# An antibody Fv against the helices of P-II

An aspartate on a helix of the *Alteromonas* nitrogen regulatory protein P-II faces the starting antibody's CDR-H2 loop, which meets it with packing, hydrogen bonding and an opposite charge. All structures and binding effects described here are computed, not measured.

Target: MDKSQLLTLFIDKEMEADVVDCLIQFDGVSGFTVSTCFGFSRESVHLNKAEQVAGGRHMLKVEVIHSSEHAQGMLQSLKALNGRNAIRYTITPVFDEGHIVQKTL

Starting Fv: VH: QVQLVQSGAEVKKPGASVKVSCKAFGYTFTKRPIHWVRQAPGQGLEWVGWISPFYGRAKYAQKFQGRVTMTRDTSISTAYMELSRLRSDDTAVYYCARFPQPTGLAESGVWGQGTMVTVSS VL: DIQMTQSPSSVSASVGDRVTIACRASQDVDDFLNWYQQRPGKAPQLLIYAASTLQSGVPSRFSGSGSGTDFTLTINSLQPEDFATYYCQQGLHMTATFGGGTKLEIK

Predicted complex (target, then binder):
């Protein structure tokens, strides 16, 4: 049984276009959002000059609601991308999702 | 019944530009990238680049950087490839294609019929 | 850039023969490897995707194997319609690098 899930990615800003292009090719993706965030990690990461001064990373959070049947495919497709750092991700269940359609016309 | 239909053959002189079109049928045009691949007579397949129709963002093979522009018109489900400053070694059949998804989901690859571009002095 | 090397560049064979075509990537491409058949005057057609998965409608005499850097296309019991040129193609990094092709000719 296919269920809606949320894939959350934490990526370096320079990966945005490639990640977006990768994700829009999947039929089970209804849409996704991108937001800015600032991340701290004690793990070994490759920091640019500004990140070394700030002590953390300016990153993007990408949130993708999708059908569970596409999860493995999306992760494998993202594995194919070239990047400075590994992509941290989580997958969480979605209890309910949809579009609230307003009667304005 | 996914189909890609390309514009007709072109004959050009060196230094000119050519713009090839690729119209998509049978699927949601904005959901899948369009790749462009060329094949010179008697030669192998050479990737030129691709375009994401949703954003209109393109990525080009390094060999073609600065000479190729890929665009699209989503209202008519059509992708375009324009190659400038043509040389005789640009003579080739130019294909548009929709590749299988990179993750192994069962999807057929679809190629256009090809557009012959001849560059002659 | 990822280089794809096919071997042999051509092979002569008879109907009923078993033919093996090799493809080597300059970097680990996992299983992001496709195989295409191209008949003269026609656009390429997908045979195998994800290294070993047959495209719908492709005869079972075709098989693919390998992962990482070394890949093989095998055609068991060649038929007259199999005389064509074969290409491998990698999709790592959202690009499409093709091998140089292998022309399969009738002996």
């Amino acid at each position: 049984m296919d269920k809606s899930q949320l894939l959350t990615l934490f990526i370096d800003k320079e990966m945005e276009a490639d990640v977006v292009d990768c994700l829009i090719q999947f039929d089970g993706v209804s849409g996704f959002t991108v937001s800015t965030c600032f991340g701290f990690s004690r793990e070994s990461v490759h920091l640019n000059k500004a990140e070394q001064v700030a002590g953390g990373r300016h990153m993007l959070k990408v949130e993708v609601i999708h059908s569970s049947e596409h999860a493995q495919g999306m992760l494998q497709s993202l594995k194919a991308l070239n990047g400075r750092n590994a992509i941290r991700y989580t997958i969480t269940p979605v209890f309910d999702e949809g579009h609230i359609v307003q009667k304005t016309l | 019944q996914v189909q890609l239909v390309q514009s007709g053959a072109e004959v050009k002189k060196p230094g000119a530009s050519v713009k090839v079109s690729c119209k998509a049928f049978g699927y949601t045009f904005t959901k899948r990238p369009i790749h462009w691949v060329r094949q010179a007579p008697g030669q192998g397949l050479e990737w030129v680049g691709w375009i994401s129709p949703f954003y209109g963002r393109a990525k080009y093979a390094q060999k073609f950087q600065g000479r190729v522009t890929m665009t699209r018109d989503t209202s008519i489900s059509t992708a375009y490839m324009e190659l400038s400053r043509l040389r005789s070694d640009d003579t080739a059949v130019y294909y548009c294609a929709r590749f299988p998804q990179p993750t192994g989901l069962a999807e057929s690859g679809v190629w256009g019929q090809g557009t012959m571009v001849t560059v002659s002095s | 850039d990822i280089q794809m090397t096919q071997s042999p560049s051509s092979v002569s064979a008879s109907v009923g023969d078993r033919v093996t075509i090799a493809c080597r990537a300059s970097q680990d491409v996992d299983d992001f490897l496709n195989w295409y058949q191209q008949r003269p005057g026609k656009a390429p057609q997908l045979l195998i995707y994800a290294a070993s998965t047959l495209q719908s409608g492709v005869p079972s005499r075709f098989s693919g194997s390998g992962s990482g850097t070394d890949f093989t296309l095998t055609i068991n019991s060649l038929q007259p319609e199999d005389f064509a040129t074969y290409y491998c193609q990698q999709g790592l990094h959202m690009t499409a690098t093709f091998g140089g092709g292998t022309k399969l000719e009738i002996k």

Numbering is sequential along each chain. H: and L: mark the antibody's heavy and light chains, and unprefixed residues are the target's. Each mutant is made from and compared with the running best, initially the starting Fv.

## CDR-H2 and CDR-H3

Problem: What do H:p.Ser52Val and H:p.Lys59Ser do together in CDR-H2?

Solution: They are predicted to be strongly deleterious. H:Ser52 hydrogen-bonds to Asp21, and H:Lys59 forms a salt bridge with Asp18. The mutant has no reliable pose, plausibly because it lacks that hydroxyl, that charge or both.

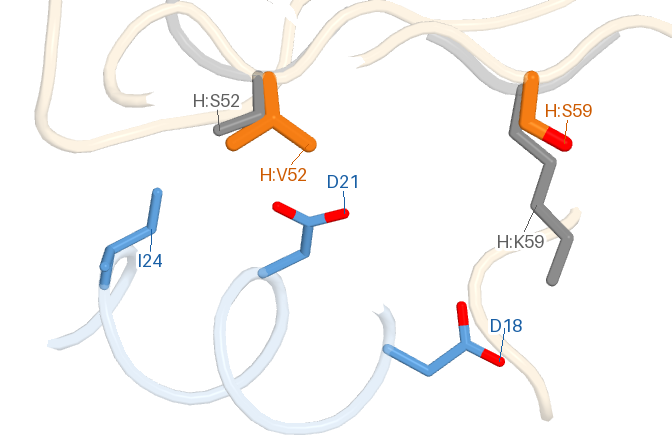
H:p.Ser52Val and H:p.Lys59Ser are overlaid on the earlier pose near Asp18 and Asp21, with old side chains gray, new ones orange and target residues blue. Each close-up shows one of several predicted models, with close polar atoms joined by dashes; the text goes by what most predictions agree on, which may be fewer bonds.

Problem: How does the bulkier H:p.Thr103Trp fare in CDR-H3?

Solution: It is predicted to be neutral. Threonine rests against Phe26, Gly73, Gln76 and Ser77, whereas tryptophan keeps only Gly73, suggesting that this packing contributes little.

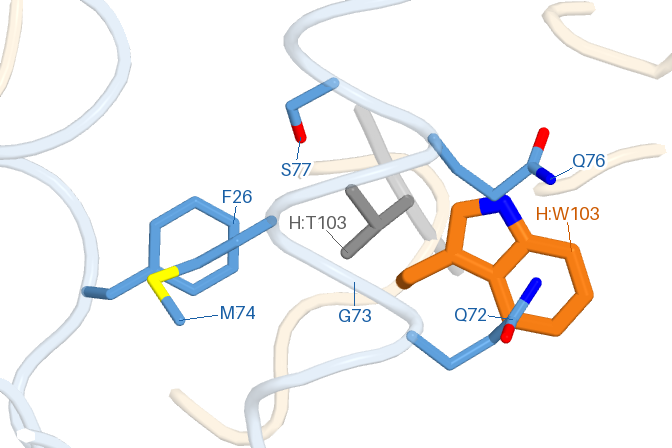
H:p.Thr103Trp is shown with Phe26, Gly73, Gln76 and Ser77.

Problem: What about the smaller H:p.Thr103Ser?

Solution: The prediction is again neutral. Serine retains only Phe26. Elsewhere, gains such as an H:Lys31 salt bridge to Asp27 may offset losses such as H:Trp50 packing against Asp21.

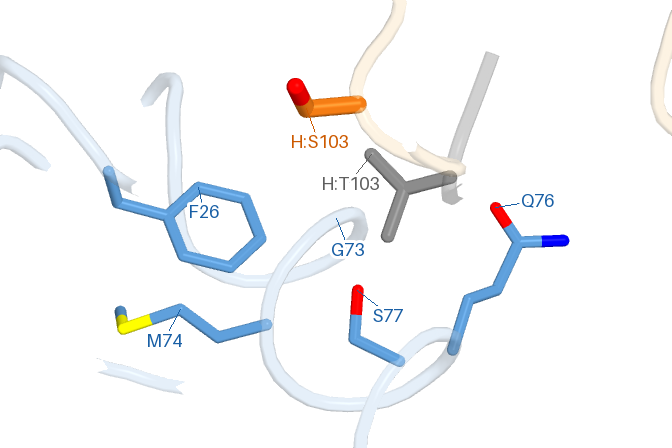
H:p.Thr103Ser appears beside Phe26, Gly73 and Ser77.

## Loops around the acidic helix

Problem: What happens when H:p.Arg57Met in CDR-H2 joins L:p.Phe32Gly in CDR-L1 and L:p.Met94Asn in CDR-L3?

Solution: The mutant is predicted to bind far more weakly. H:Arg57 lies against Ala17 and pairs its charge with Asp18 and Asp21. L:Phe32 covers Gln76 and Ala80, while L:Met94 meets Asp21, Cys22 and Leu81. Charge and nonpolar surface disappear together, leaving no dependable pose and no single identifiable cause.

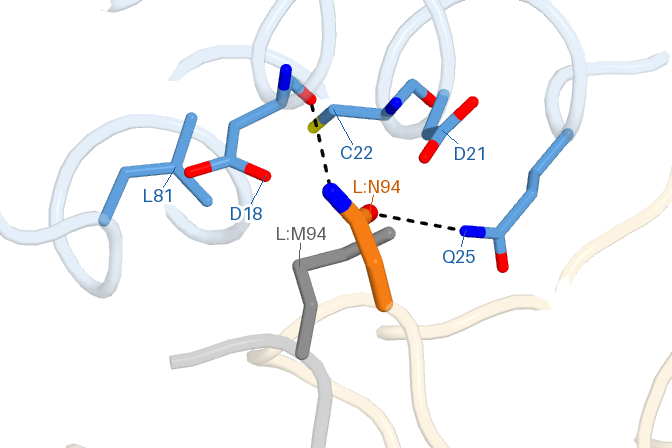
L:p.Met94Asn is drawn with Asp21, Cys22 and Leu81.

Problem: How does H:p.Arg57Tyr combine with H:p.Pro102Ser and H:p.Thr103Leu in CDR-H3?

Solution: Predicted binding is much weaker, and the pose is uncertain. Tyrosine cannot form arginine's salt bridges, a likely factor. Replacing H:Pro102, which grazes Gln25 and Ser77, or changing the packing at H:Thr103 could also contribute.

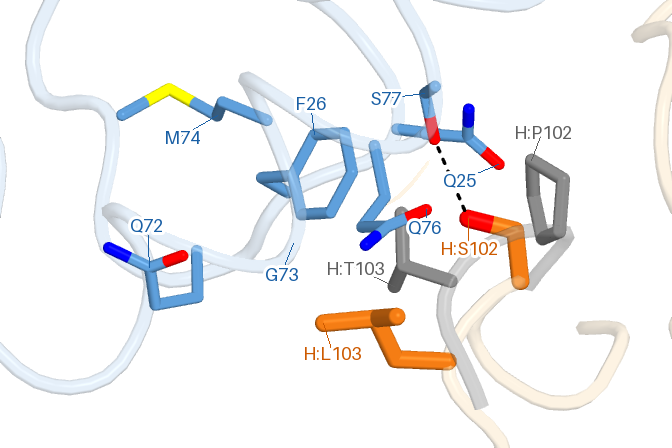
H:p.Thr103Leu and H:p.Pro102Ser appear near Gln25, Phe26, Gly73 and Ser77.

Problem: What does H:p.Arg57Glu do alone?

Solution: It is predicted to be strongly deleterious. No trustworthy pose emerges, but glutamate would put a negative charge where arginine pairs with Asp18 and Asp21, probably turning attraction into repulsion.

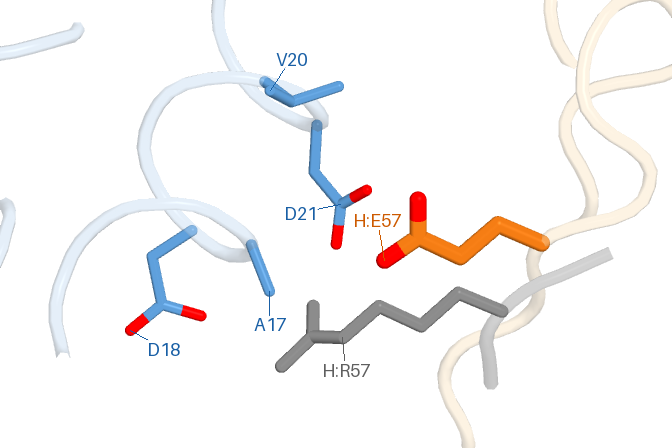
H:p.Arg57Glu is shown with Ala17, Asp18 and Asp21.

## CDR-H1, CDR-H2 and the light chain

Problem: What follows from H:p.Arg32Tyr in CDR-H1 with L:p.His93Gly and L:p.Met94Ala in CDR-L3?

Solution: The set is predicted to be neutral, so the starting Fv remains the running best. H:Tyr32 touches Asp27 where arginine touches Gln25. L:Gly93 trades histidine's contacts with Ala80 and Asn82 for a backbone hydrogen bond to Ser77, and L:Ala94 keeps Asp21 and Cys22 but loses Leu81. The pose shifts, breaking the L:Asp30 salt bridge with Lys79 while H:Lys59 gains one with Asp21, perhaps in compensation.

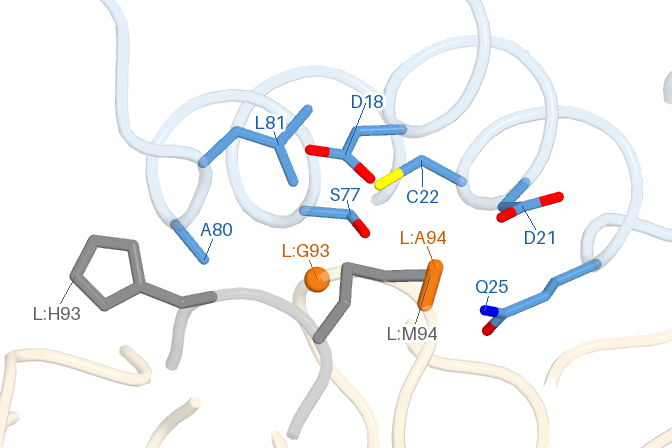
L:p.Met94Ala and L:p.His93Gly are drawn with Cys22, Ser77, Ala80 and Leu81.

Problem: What is the effect of H:p.Thr30Ile in CDR-H1 with L:p.Asp31Asn in CDR-L1?

Solution: This mutant is predicted to bind more tightly and becomes the running best. Neither original residue contacts the target steadily, whereas H:Ile30 brushes Ile24 and L:Asn31 just reaches Gln76. Meanwhile H:Gln101 loses its hydrogen bond to the Gln25 backbone, and L:Leu92 leaves Ala80. These contacts do not explain the gain.

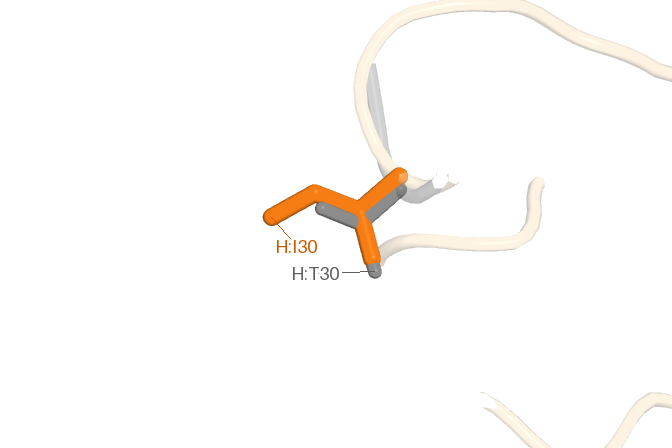
H:p.Thr30Ile is shown with the old binder laid onto the new pose and no target residue close enough to draw.

Problem: How does H:p.Arg57Gln behave in this background?

Solution: Far weaker binding is predicted, with no settled pose. Arginine here hydrogen-bonds to the Ala17 backbone besides pairing with Asp18 and Asp21. Glutamine can donate hydrogen bonds but is shorter and uncharged, which suggests that the site needs positive charge, reach or both.

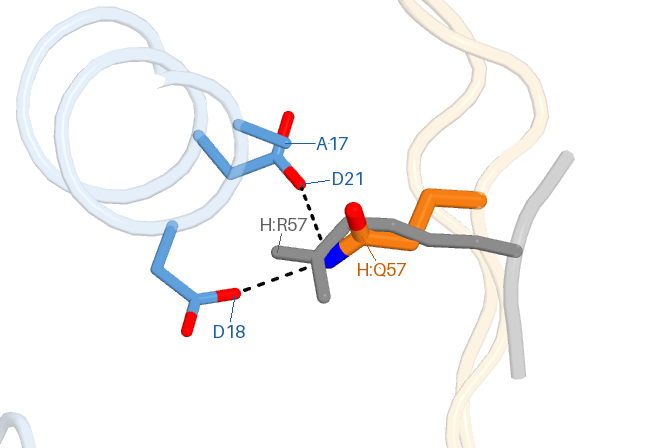
H:p.Arg57Gln appears with Ala17, Asp18 and Asp21.

Problem: What comes of combining H:p.Arg32Glu, H:p.Thr103Asn and the CDR-L1 substitution L:p.Asp30Glu?

Solution: The predicted effect is strongly deleterious. In the running best, H:Arg32 leans on Gln25, H:Thr103 touches Gly73, and L:Asp30 pairs with Lys79. Reversing a charge near acidic Asp27 or lengthening the partner of Lys79 might be costly, but without a credible pose the cause stays open.

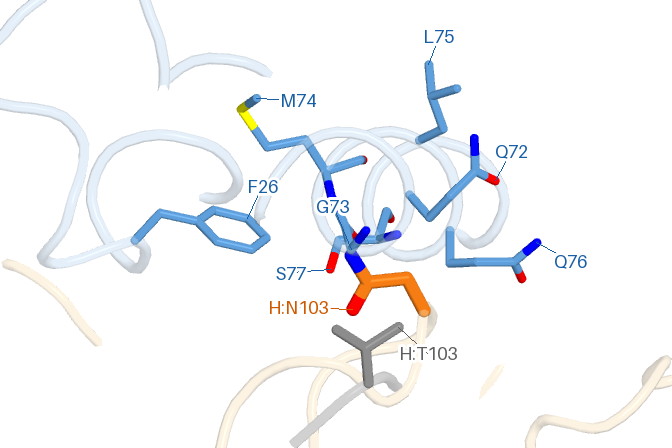
H:p.Thr103Asn is overlaid on the earlier pose near Phe26, Gly73 and Gln76.

Problem: How does H:p.Tyr55Leu in CDR-H2 fare with L:p.His93Ser and L:p.Met94Tyr?

Solution: The mutant is predicted to bind more weakly. H:Leu55 keeps Val20 but loses the tyrosine's packing against Ala17 and Asp21. L:Ser93 holds neither the backbone hydrogen bond to Ala80 nor the contact with Asn82. L:Tyr94 reaches Cys22 as well as Leu81, apparently too little to compensate.

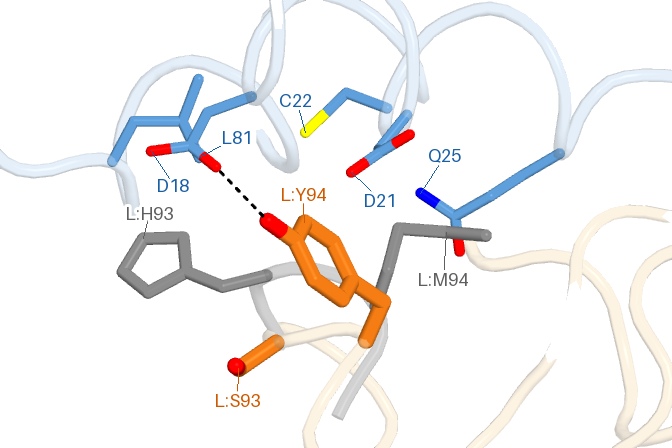
L:p.Met94Tyr and L:p.His93Ser appear near Cys22 and Leu81, with the old binder laid onto the new pose.

## Around Asp21 and Ser77

Problem: What does H:p.Phe54Asn in CDR-H2 do alongside H:p.Pro102Gly and H:p.Leu105Pro in CDR-H3?

Solution: Together they are predicted to be beneficial, and all pass into the running best. H:Asn54 gives up the phenylalanine's contact with Val20, keeps Ile24 and hydrogen-bonds to Asp21. H:Gly102 skims Gln76, and H:Pro105 exchanges packing against Phe26 for a light touch on Gln25. Nearby, H:Gln101 gains hydrogen bonds and packing with Ser77, perhaps because glycine and proline reshape the loop. Either loop could account for the gain.

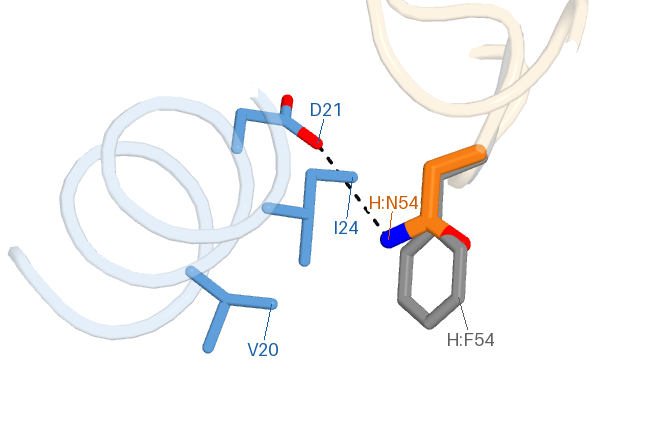
H:p.Phe54Asn is drawn with Val20, Asp21 and Ile24.

Problem: What results from H:p.Gly102Val with L:p.Phe32His?

Solution: Binding is predicted to weaken greatly, and the mutant cannot be placed reliably. H:Gly102 has only a glancing contact with Gln76, but branched valine may constrain its loop. Histidine is more polar than L:Phe32 and may sit less well against Gln76, Lys79 and Ala80.

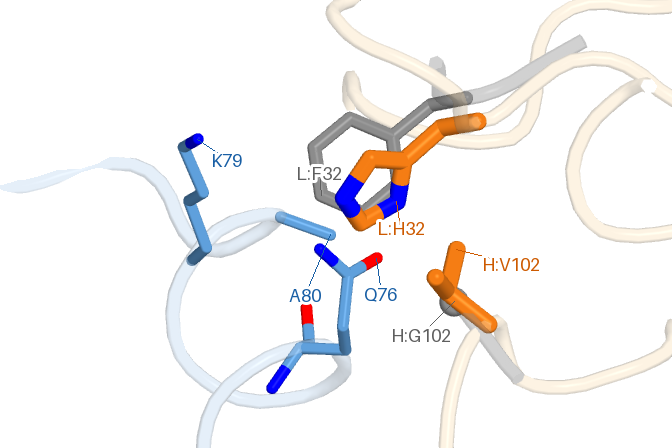
L:p.Phe32His and H:p.Gly102Val are overlaid on the earlier pose beside Gln76, Lys79 and Ala80.

Problem: How do H:p.Arg57Asn, H:p.Gln101Asn and L:p.Asn31Lys act together?

Solution: They are predicted to be strongly deleterious, leaving the pose unresolved. H:Asn57 cannot form salt bridges with Asp18 and Asp21, which could suffice as an explanation. The shorter H:Asn101 might also miss Ser77, while the effect of L:Lys31 near Gln76 is unknown.

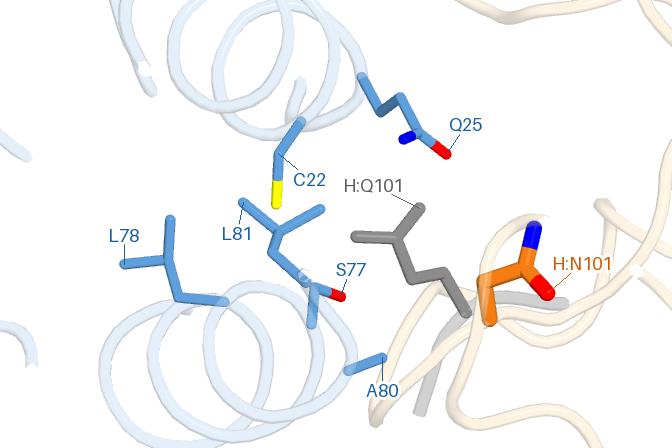
H:p.Gln101Asn is overlaid on the earlier pose near Gln25, Ser77 and Leu81.

Problem: What does H:p.Pro33Leu do in CDR-H1?

Solution: It is predicted to be beneficial and joins the running best. Proline only brushes Gln25 at this stage, whereas leucine packs against Asp21. Its longer side chain probably fills space beside the aspartate.

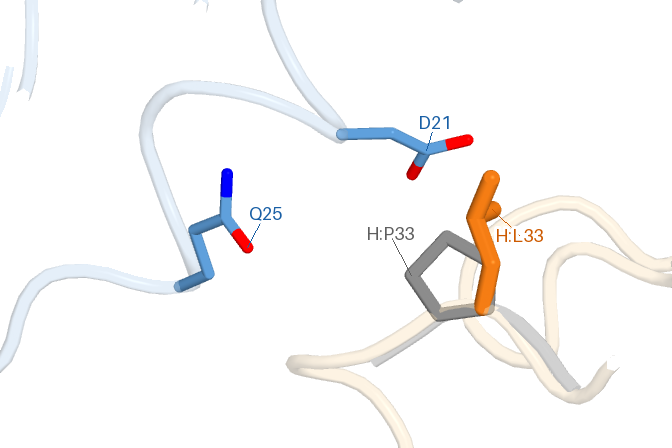
H:p.Pro33Leu is shown with Asp21 and Gln25.

## The whole interface

The overall best carries H:p.Thr30Ile, H:p.Pro33Leu, H:p.Phe54Asn, H:p.Pro102Gly, H:p.Leu105Pro and L:p.Asp31Asn. It is predicted to bind far more tightly than the starting Fv, with a confidently modelled interface.

Final Fv: VH: QVQLVQSGAEVKKPGASVKVSCKAFGYTFIKRLIHWVRQAPGQGLEWVGWISPNYGRAKYAQKFQGRVTMTRDTSISTAYMELSRLRSDDTAVYYCARFPQGTGPAESGVWGQGTMVTVSS VL: DIQMTQSPSSVSASVGDRVTIACRASQDVDNFLNWYQQRPGKAPQLLIYAASTLQSGVPSRFSGSGSGTDFTLTINSLQPEDFATYYCQQGLHMTATFGGGTKLEIK

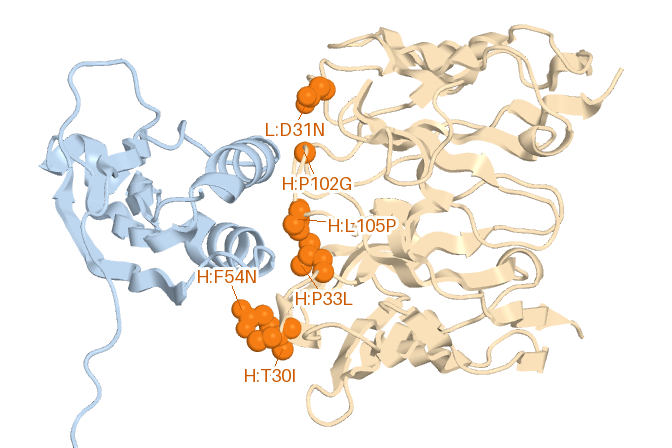
The final complex shows the target in pale blue, the antibody in pale orange and side chains that differ from the start as orange spheres.

The predictions favor a binder that surrounds Asp21 with positive charge from H:Arg57, hydrogen bonds from small polar H:Ser52 and H:Asn54, and packing from aliphatic H:Leu33 and aromatic H:Tyr55. Single substitutions support H:Arg57, which also pairs with Asp18, and H:Leu33. Evidence for the others comes from combinations.

Along the other helix, the favored design sets the polar H:Gln101 against Ser77, the L:Phe32 ring against Lys79 and Ala80, the L:His93 backbone against Ala80, and nonpolar L:Met94 against neighboring Leu81. Opposite charges complete the site, with L:Asp30 facing Lys79 and H:Lys31 facing Asp27. H:Thr103 tolerates serine or tryptophan without predicted gain.

Above all, the predictions argue against acidic or uncharged replacements for H:Arg57. With less certainty about individual causes, they also disfavor replacing L:Phe32 or removing H:Ser52 and H:Lys59 together.